# Fitting a nanobody to a hemerythrin-like helical surface

A site that mixes nonpolar and charged side chains poses a chemical problem: a binder must cover the greasy groups without stripping polar ones of water and leaving them unpartnered. The target here, a hemerythrin-like domain-containing protein from Rhodospirillales, presented such a surface. Its helices carried isoleucine, methionine and cysteine alongside glutamate and arginine, and an adjoining loop added phenylalanine and alanine.

Target sequence: MPVLQWDDGLNVGVGFMDADHVVAAEQINGLADAADAAQRASLLAAFIDHCRHHFAREEGLMEKTGFFALGCHRGEHQRVLSELADVQAKLAAGESVDSYFRDDLPNWLMIHRNTMDAITAEFARSAGYTE

Starting nanobody (VHH) sequence: QLQLVETGGGLVKPGGSLRLSCVVSGFLYNVYFMAWVRQAPGKELEWVSSILQPFGYIYYEDSVKGRFTISTDNAKNTLYLQMSSLKPEDTAVYYCARFGETEKNGYRLHWGQGTQVTVSS

Predicted starting complex, target first:
Amino acid sequence: MPVLQWDDGLNVGVGFMDADHVVAAEQINGLADAADAAQRASLLAAFIDHCRHHFAREEGLMEKTGFFALGCHRGEHQRVLSELADVQAKLAAGESVDSYFRDDLPNWLMIHRNTMDAITAEFARSAGYTE
Amino acid sequence: QLQLVETGGGLVKPGGSLRLSCVVSGFLYNVYFMAWVRQAPGKELEWVSSILQPFGYIYYEDSVKGRFTISTDNAKNTLYLQMSSLKPEDTAVYYCARFGETEKNGYRLHWGQGTQVTVSS
């Protein structure tokens, strides 16, 4: 069973966010099941790149809609990117990072979606965003 | 029914301190975002501080860093905001807000009624 099972019940109701979350979930599953360190390193670089693009789009939405907790949400984005960079260095050094990809990262995505992303989407809709 | 009740507001001189409490009652899920948000007269809502559970990640608006401390007491289902070195610009109604899954499988933002903080010489 994959570490993340994504379905429509997990959508937040903003199209680009939902689409980006599906990709993120697939990437996290790939990271958890990576065959070796080289494959995991390649997948991690792609995931970090996806996160940078996704976070920039979310932050743009928050700015456009005047979301009152933009600073909090952006701060969490910065924290997780720093964490991913640290994990990337550990992987390159040959350290074990298996539990991070099998447990910590999937749990982070679910909680981030359930809290910060969901309230961002709900607030955007209340401000008239329809996409 | 989820309810949030703020207490601890009042009148205080510049440089003073206050501790706000937000007691949360009703059905609670383990994963939630809680925040202190304030609104000064005639101004928009301003986020002050928040905590993301169960990770315990804590965030502060720049203007309150070093002066305000957010914390929780999970046994009492209470969120706190310890405010020190208070300034006139901190005058506002302070709201407790919680976002998380509800008993109806939806995500809802809940607000308390607010507590007035007035910082005046």

However reasonable they seem, all the structures and binding effects below were computed rather than measured. Residues were numbered sequentially along each chain, not by an antibody scheme. Each step made one or more swaps in the parent sequence, the best nanobody up to that point.

At the start, the nanobody's CDR2 lay across the helices, F33 of CDR1 touched target A69, C72 and M116, and framework residues V37, W47 and W111 met the target loop.

## Step 1: F99H

Swapping F99 in CDR3 for histidine left predicted affinity about the same. Phenylalanine had rested against target A118, I119 and E122. Histidine kept the first two contacts and hydrogen-bonded to E122, a gain perhaps offset by the cost of desolvating a more polar ring. The parent sequence kept F99.

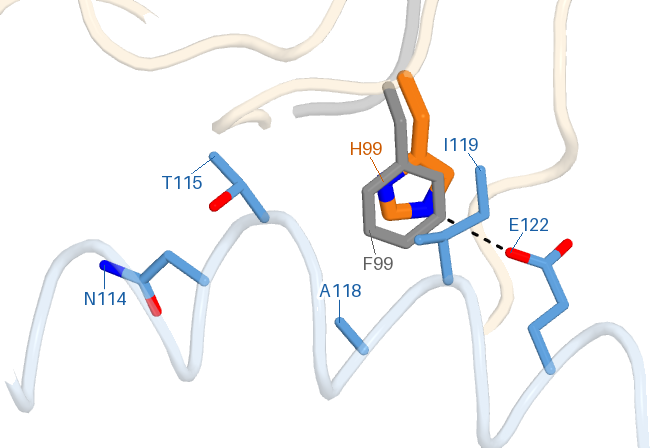
F99H, with the old side chain in gray, the new one in orange, and target N114, T115, A118, I119 and E122 in blue. Here and below, any dashes link polar atoms that lie close in one sampled model; the discussion ignores those that don't recur across predictions.

## Step 2: Y59R

The CDR2 swap Y59R was predicted to impair binding and was dropped. Tyrosine had covered target C72, G75, E76 and M116 while hydrogen-bonding to E76. Arginine could in principle pair with that glutamate, but the model found no reliable placement for the variant, suggesting that charge could not substitute for the ring.

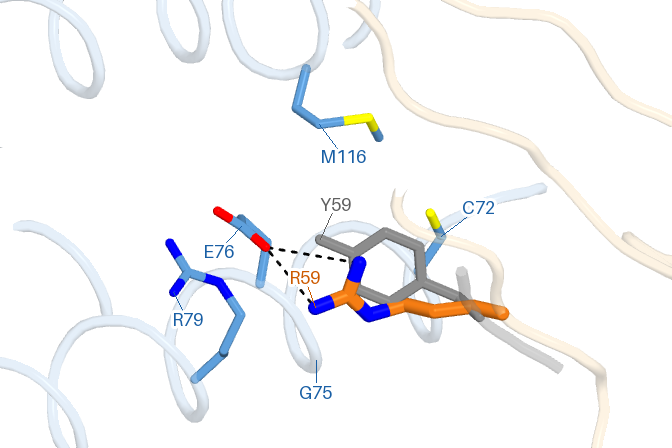
Y59R beside target C72, G75, E76, R79 and M116.

## Step 3: F33N, Y57W and Y107W

Together, F33N in CDR1, Y57W in CDR2 and Y107W in CDR3 came out far behind in the prediction and were discarded. F33 had contacted target A69, C72 and M116, Y57 had leaned on target R79, and Y107 had only grazed target R113, N114 and E122. The variant's bound arrangement was uncertain. Losing the nonpolar ring at position 33 was a plausible cause, but the three effects could not be separated.

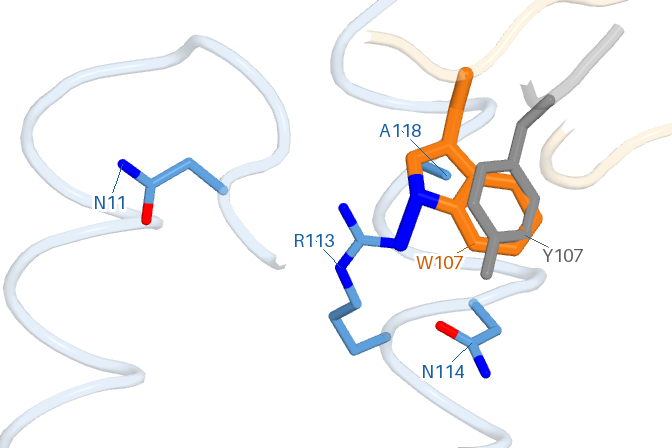
Y107W with target N11, R113, N114 and A118.

## Step 4: S50M

Predicted affinity fell with S50M in CDR2, so serine stayed. It had just brushed target C72, and the methionine variant could not be positioned with confidence. There may have been too little room for a long side chain.

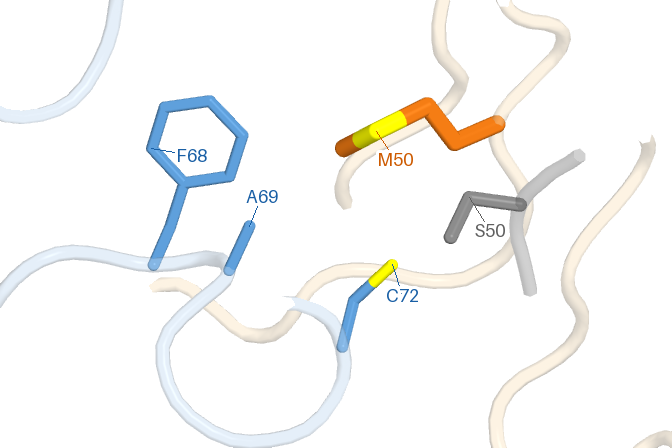
S50M near target F68, A69 and C72.

## Step 5: F33Y, S50H and L109D

The combination of F33Y, S50H and the CDR3 swap L109D was computed to be unfavorable and was set aside. In the parent sequence, F33 and S50 lay by target C72, and L109 met target F68. No dependable structure emerged for the variant. A carboxylate facing a phenyl ring could have been costly, as could extra bulk near target C72, but no single swap could be blamed.

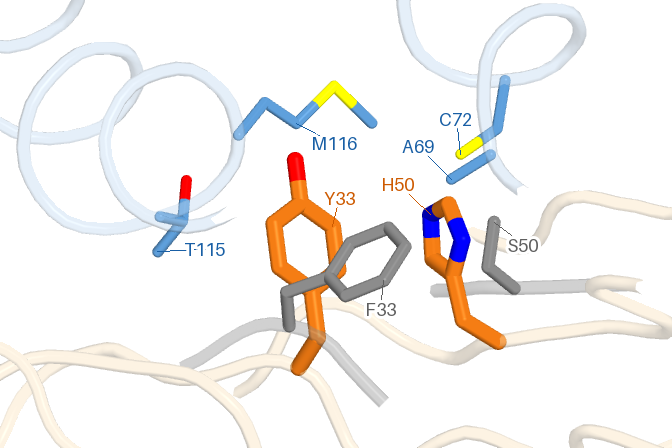
F33Y and S50H with target A69, C72, T115 and M116.

## Step 6: T102V

T102V in CDR3 made essentially no difference to predicted binding. Neither residue held a lasting contact with the target, so exchanging a hydroxyl for a methyl group probably had little to act on. T102 was retained.

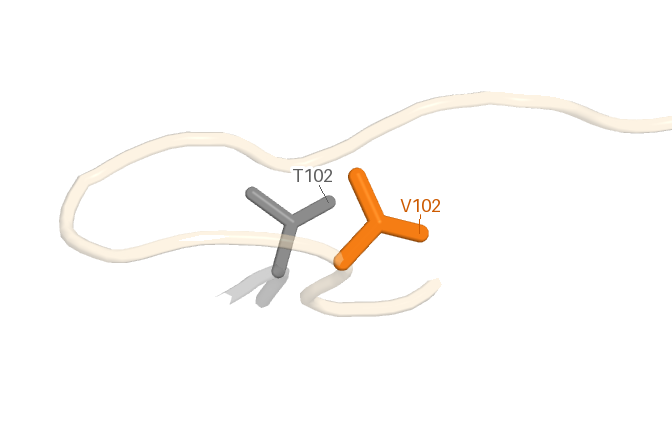
T102V, with no target residue close enough to be drawn.

## Step 7: F55L

With F55L in CDR2, predicted affinity rose, and the swap entered the parent sequence. Both side chains lay against target I111, so the contacts did not explain the gain. The smaller leucine may simply have fitted more comfortably.

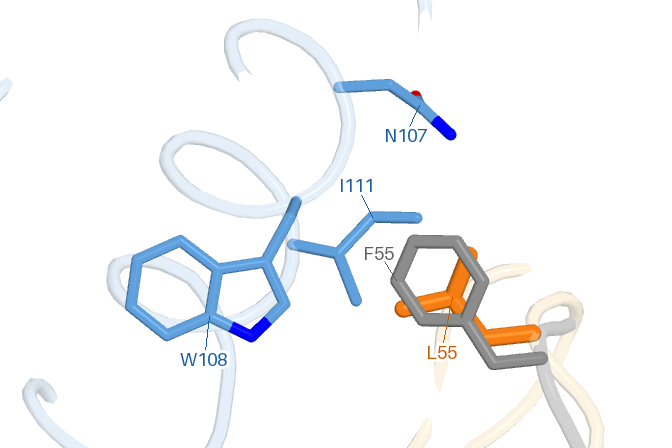
F55L beside target N107, W108 and I111.

## Step 8: Y59N

Y59N made the nanobody much less likely to bind, by the model, and was rejected. Tyrosine had packed against target C72, E76 and M116 and hydrogen-bonded to E76, whereas the variant's contacts could not be assigned. Asparagine can also donate hydrogen bonds, but it probably lacked the necessary reach and surface.

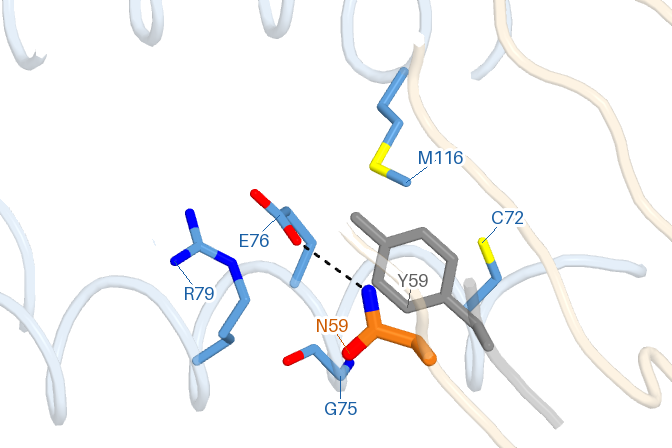
Y59N with target C72, G75, E76, R79 and M116.

## Step 9: L52I

The CDR2 swap L52I came out far ahead in the prediction and was carried forward. Leucine had touched target I111, T115 and M116. Isoleucine gave up I111, kept the other two and added target C72 and E76, bridging both helical stretches of the site. Nearby, F33 gained target F68, L55 reached target W108, and Y59 traded target M116 for G75. Since the two residues are isomers, shape was the likely cause: branching closer to the backbone seemed to seat the surrounding interface better.

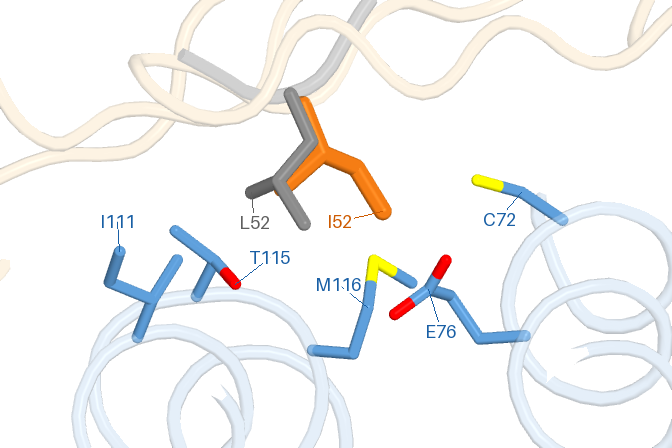
L52I among target C72, E76, I111, T115 and M116.

## Step 10: I52M

Predicted affinity fell sharply with I52M, and isoleucine remained. Methionine held target T115 and M116 but lost C72 and E76. F33 also parted from target T115, S50 from target C72 and L55 from target W108. A flexible, unbranched chain apparently could not reproduce the bridge, despite being nonpolar.

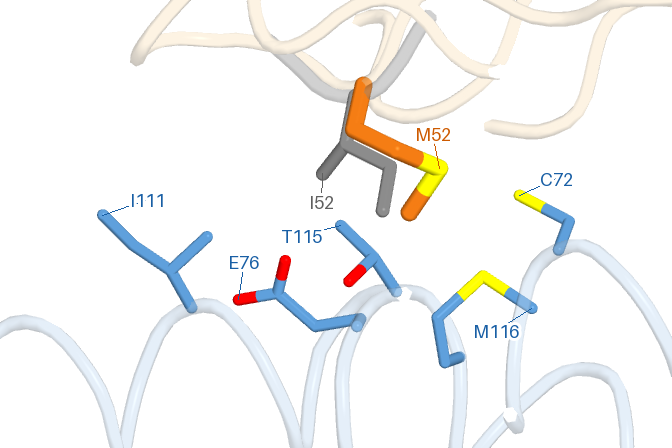
I52M among target C72, E76, I111, T115 and M116.

## Step 11: F99E

F99E was computed to be strongly unfavorable and was not kept. The ring had by now settled over target T115, A118 and I119, while the glutamate variant had no trustworthy pose. Because histidine had been tolerated, polarity alone was an unlikely explanation. Loss of the ring, or a negative charge near target E122, fitted both results.

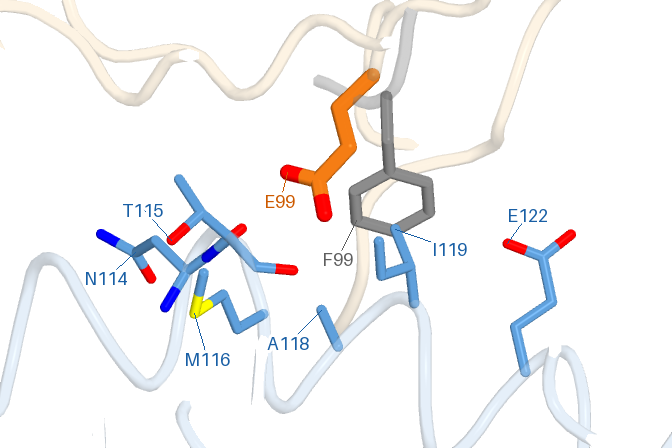
F99E with target N114, T115, M116, A118, I119 and E122.

## Step 12: Y59V

Y59V came out far behind the parent sequence in the prediction and was dropped. Tyrosine had spanned target C72, G75 and E76, and the model could not settle on a complex with valine in its place. Short and lacking a hydroxyl, valine presumably supplied neither that coverage nor the hydrogen bond to target E76.

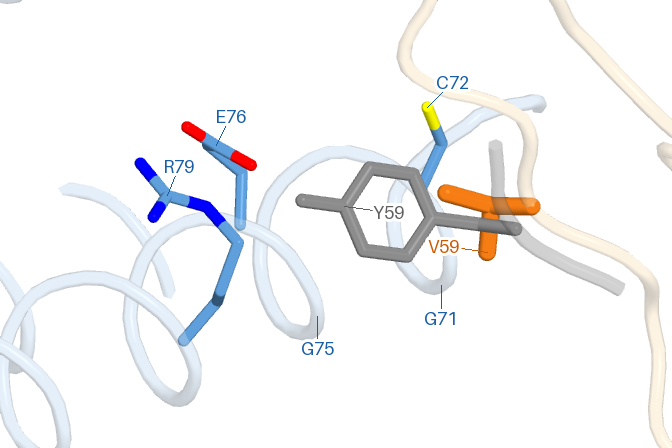
Y59V near target G71, C72, G75, E76 and R79.

## Step 13: Y59L

Y59L was predicted to impair binding severely, so tyrosine stayed. Leucine retained target C72 but lost G75 and E76, including the hydrogen bond. I52 also lost target E76, and L55 lost target W108. Taken with arginine, asparagine and valine, this suggested that the position needed a flat ring and a polar tip together.

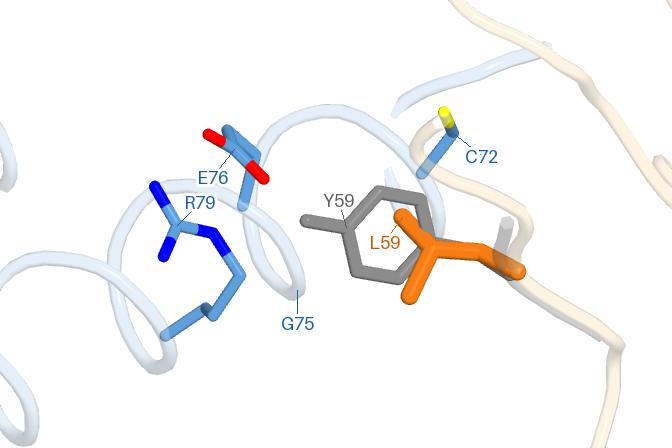
Y59L beside target C72, G75, E76 and R79.

## Step 14: I52M, Q53E and Y57S

Combining I52M, Q53E and Y57S in CDR2 made binding far less likely, by the model, and the parent sequence stood. M52 touched target E76, I111, T115 and M116, but both it and S50 lost target C72. Q53 had skimmed target I111 and T115, and E53 skimmed only I111. Y57 had packed against and hydrogen-bonded to target R79, whereas S57 scarcely reached target E76. I52M had been harmful alone in the prediction and might have accounted for the loss, leaving the other swaps' effects unknown.

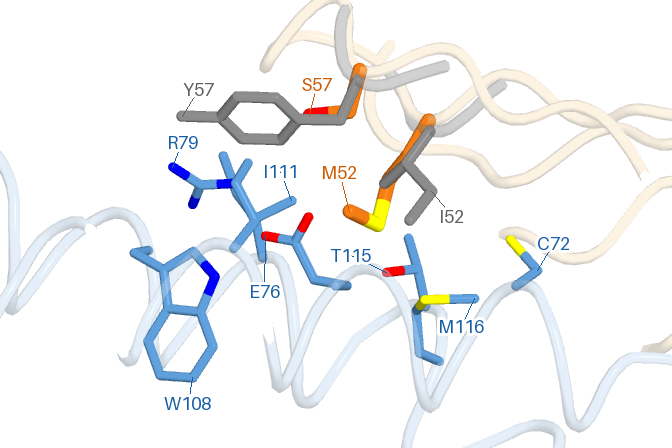
I52M and Y57S with target C72, E76, R79, W108, I111, T115 and M116.

## Step 15: V31E, Y57S and R108Q

V31E in CDR1, Y57S in CDR2 and R108Q in CDR3 were together predicted to improve binding, and all were adopted. V31 had made only glancing contact with target I111, N114 and T115, but E31 packed against I111 and hydrogen-bonded to N114. S57 exchanged tyrosine's hold on target R79 for a hydrogen bond to target E76. R108 had grazed target E122, while Q108 made no persistent contact.

Elsewhere, Y59 gained hydrogen bonds to the backbone of target G75 and E76, and F33 lost target T115. The added polar contacts plausibly explained the gain, although no swap could be credited alone.

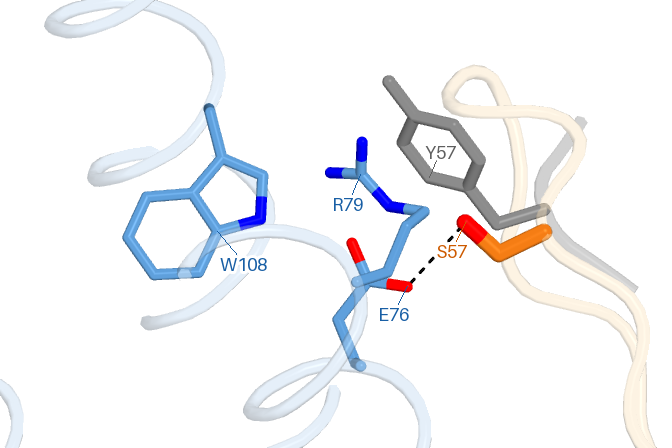
Y57S near target E76, R79 and W108.

## The resulting design

The best design carried V31E, L52I, F55L, Y57S and R108Q. It came out far ahead of the starting nanobody in the prediction, with a confidently modelled interface.

Final sequence: QLQLVETGGGLVKPGGSLRLSCVVSGFLYNEYFMAWVRQAPGKELEWVSSIIQPLGSIYYEDSVKGRFTISTDNAKNTLYLQMSSLKPEDTAVYYCARFGETEKNGYQLHWGQGTQVTVSS

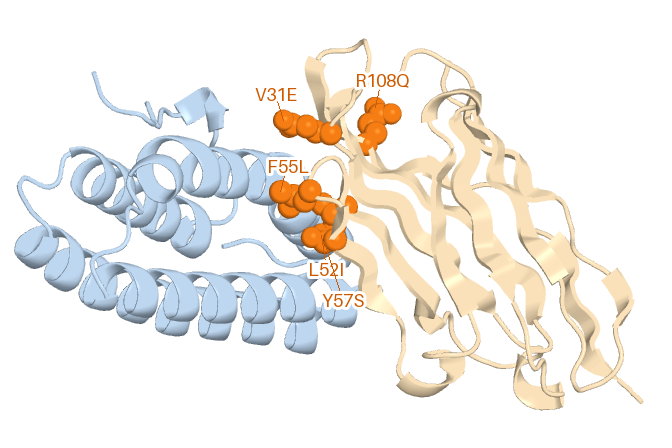
The whole final complex, with the target in pale blue, the binder in pale orange and side chains that differ from the start as orange spheres.

## What this target wants from a binder

The predictions favored a closely fitted nonpolar center with hydrogen bonds around it. The clearest preferences lay in CDR2: isoleucine at 52 to bridge target C72 and E76 with T115 and M116, and tyrosine at 59 to cover target C72 and G75 while bonding to E76. Leucine was preferred to phenylalanine at 55, beside target I111. Position 99 accepted either phenylalanine or histidine over target A118 and I119.

Binder F33, V37, L109 and W111 surrounded target F68, and W47 covered target A69, G71 and C72, though none of these positions was tested alone. Polar partners for target N114 and E76, supplied by E31 and S57, were favored as part of a set with Q108.

The predictions argued against methionine at 52, a bulky residue at 50, glutamate at 99 and every replacement tried for Y59. At the center of this site, side-chain shape appeared to matter as much as hydrophobicity.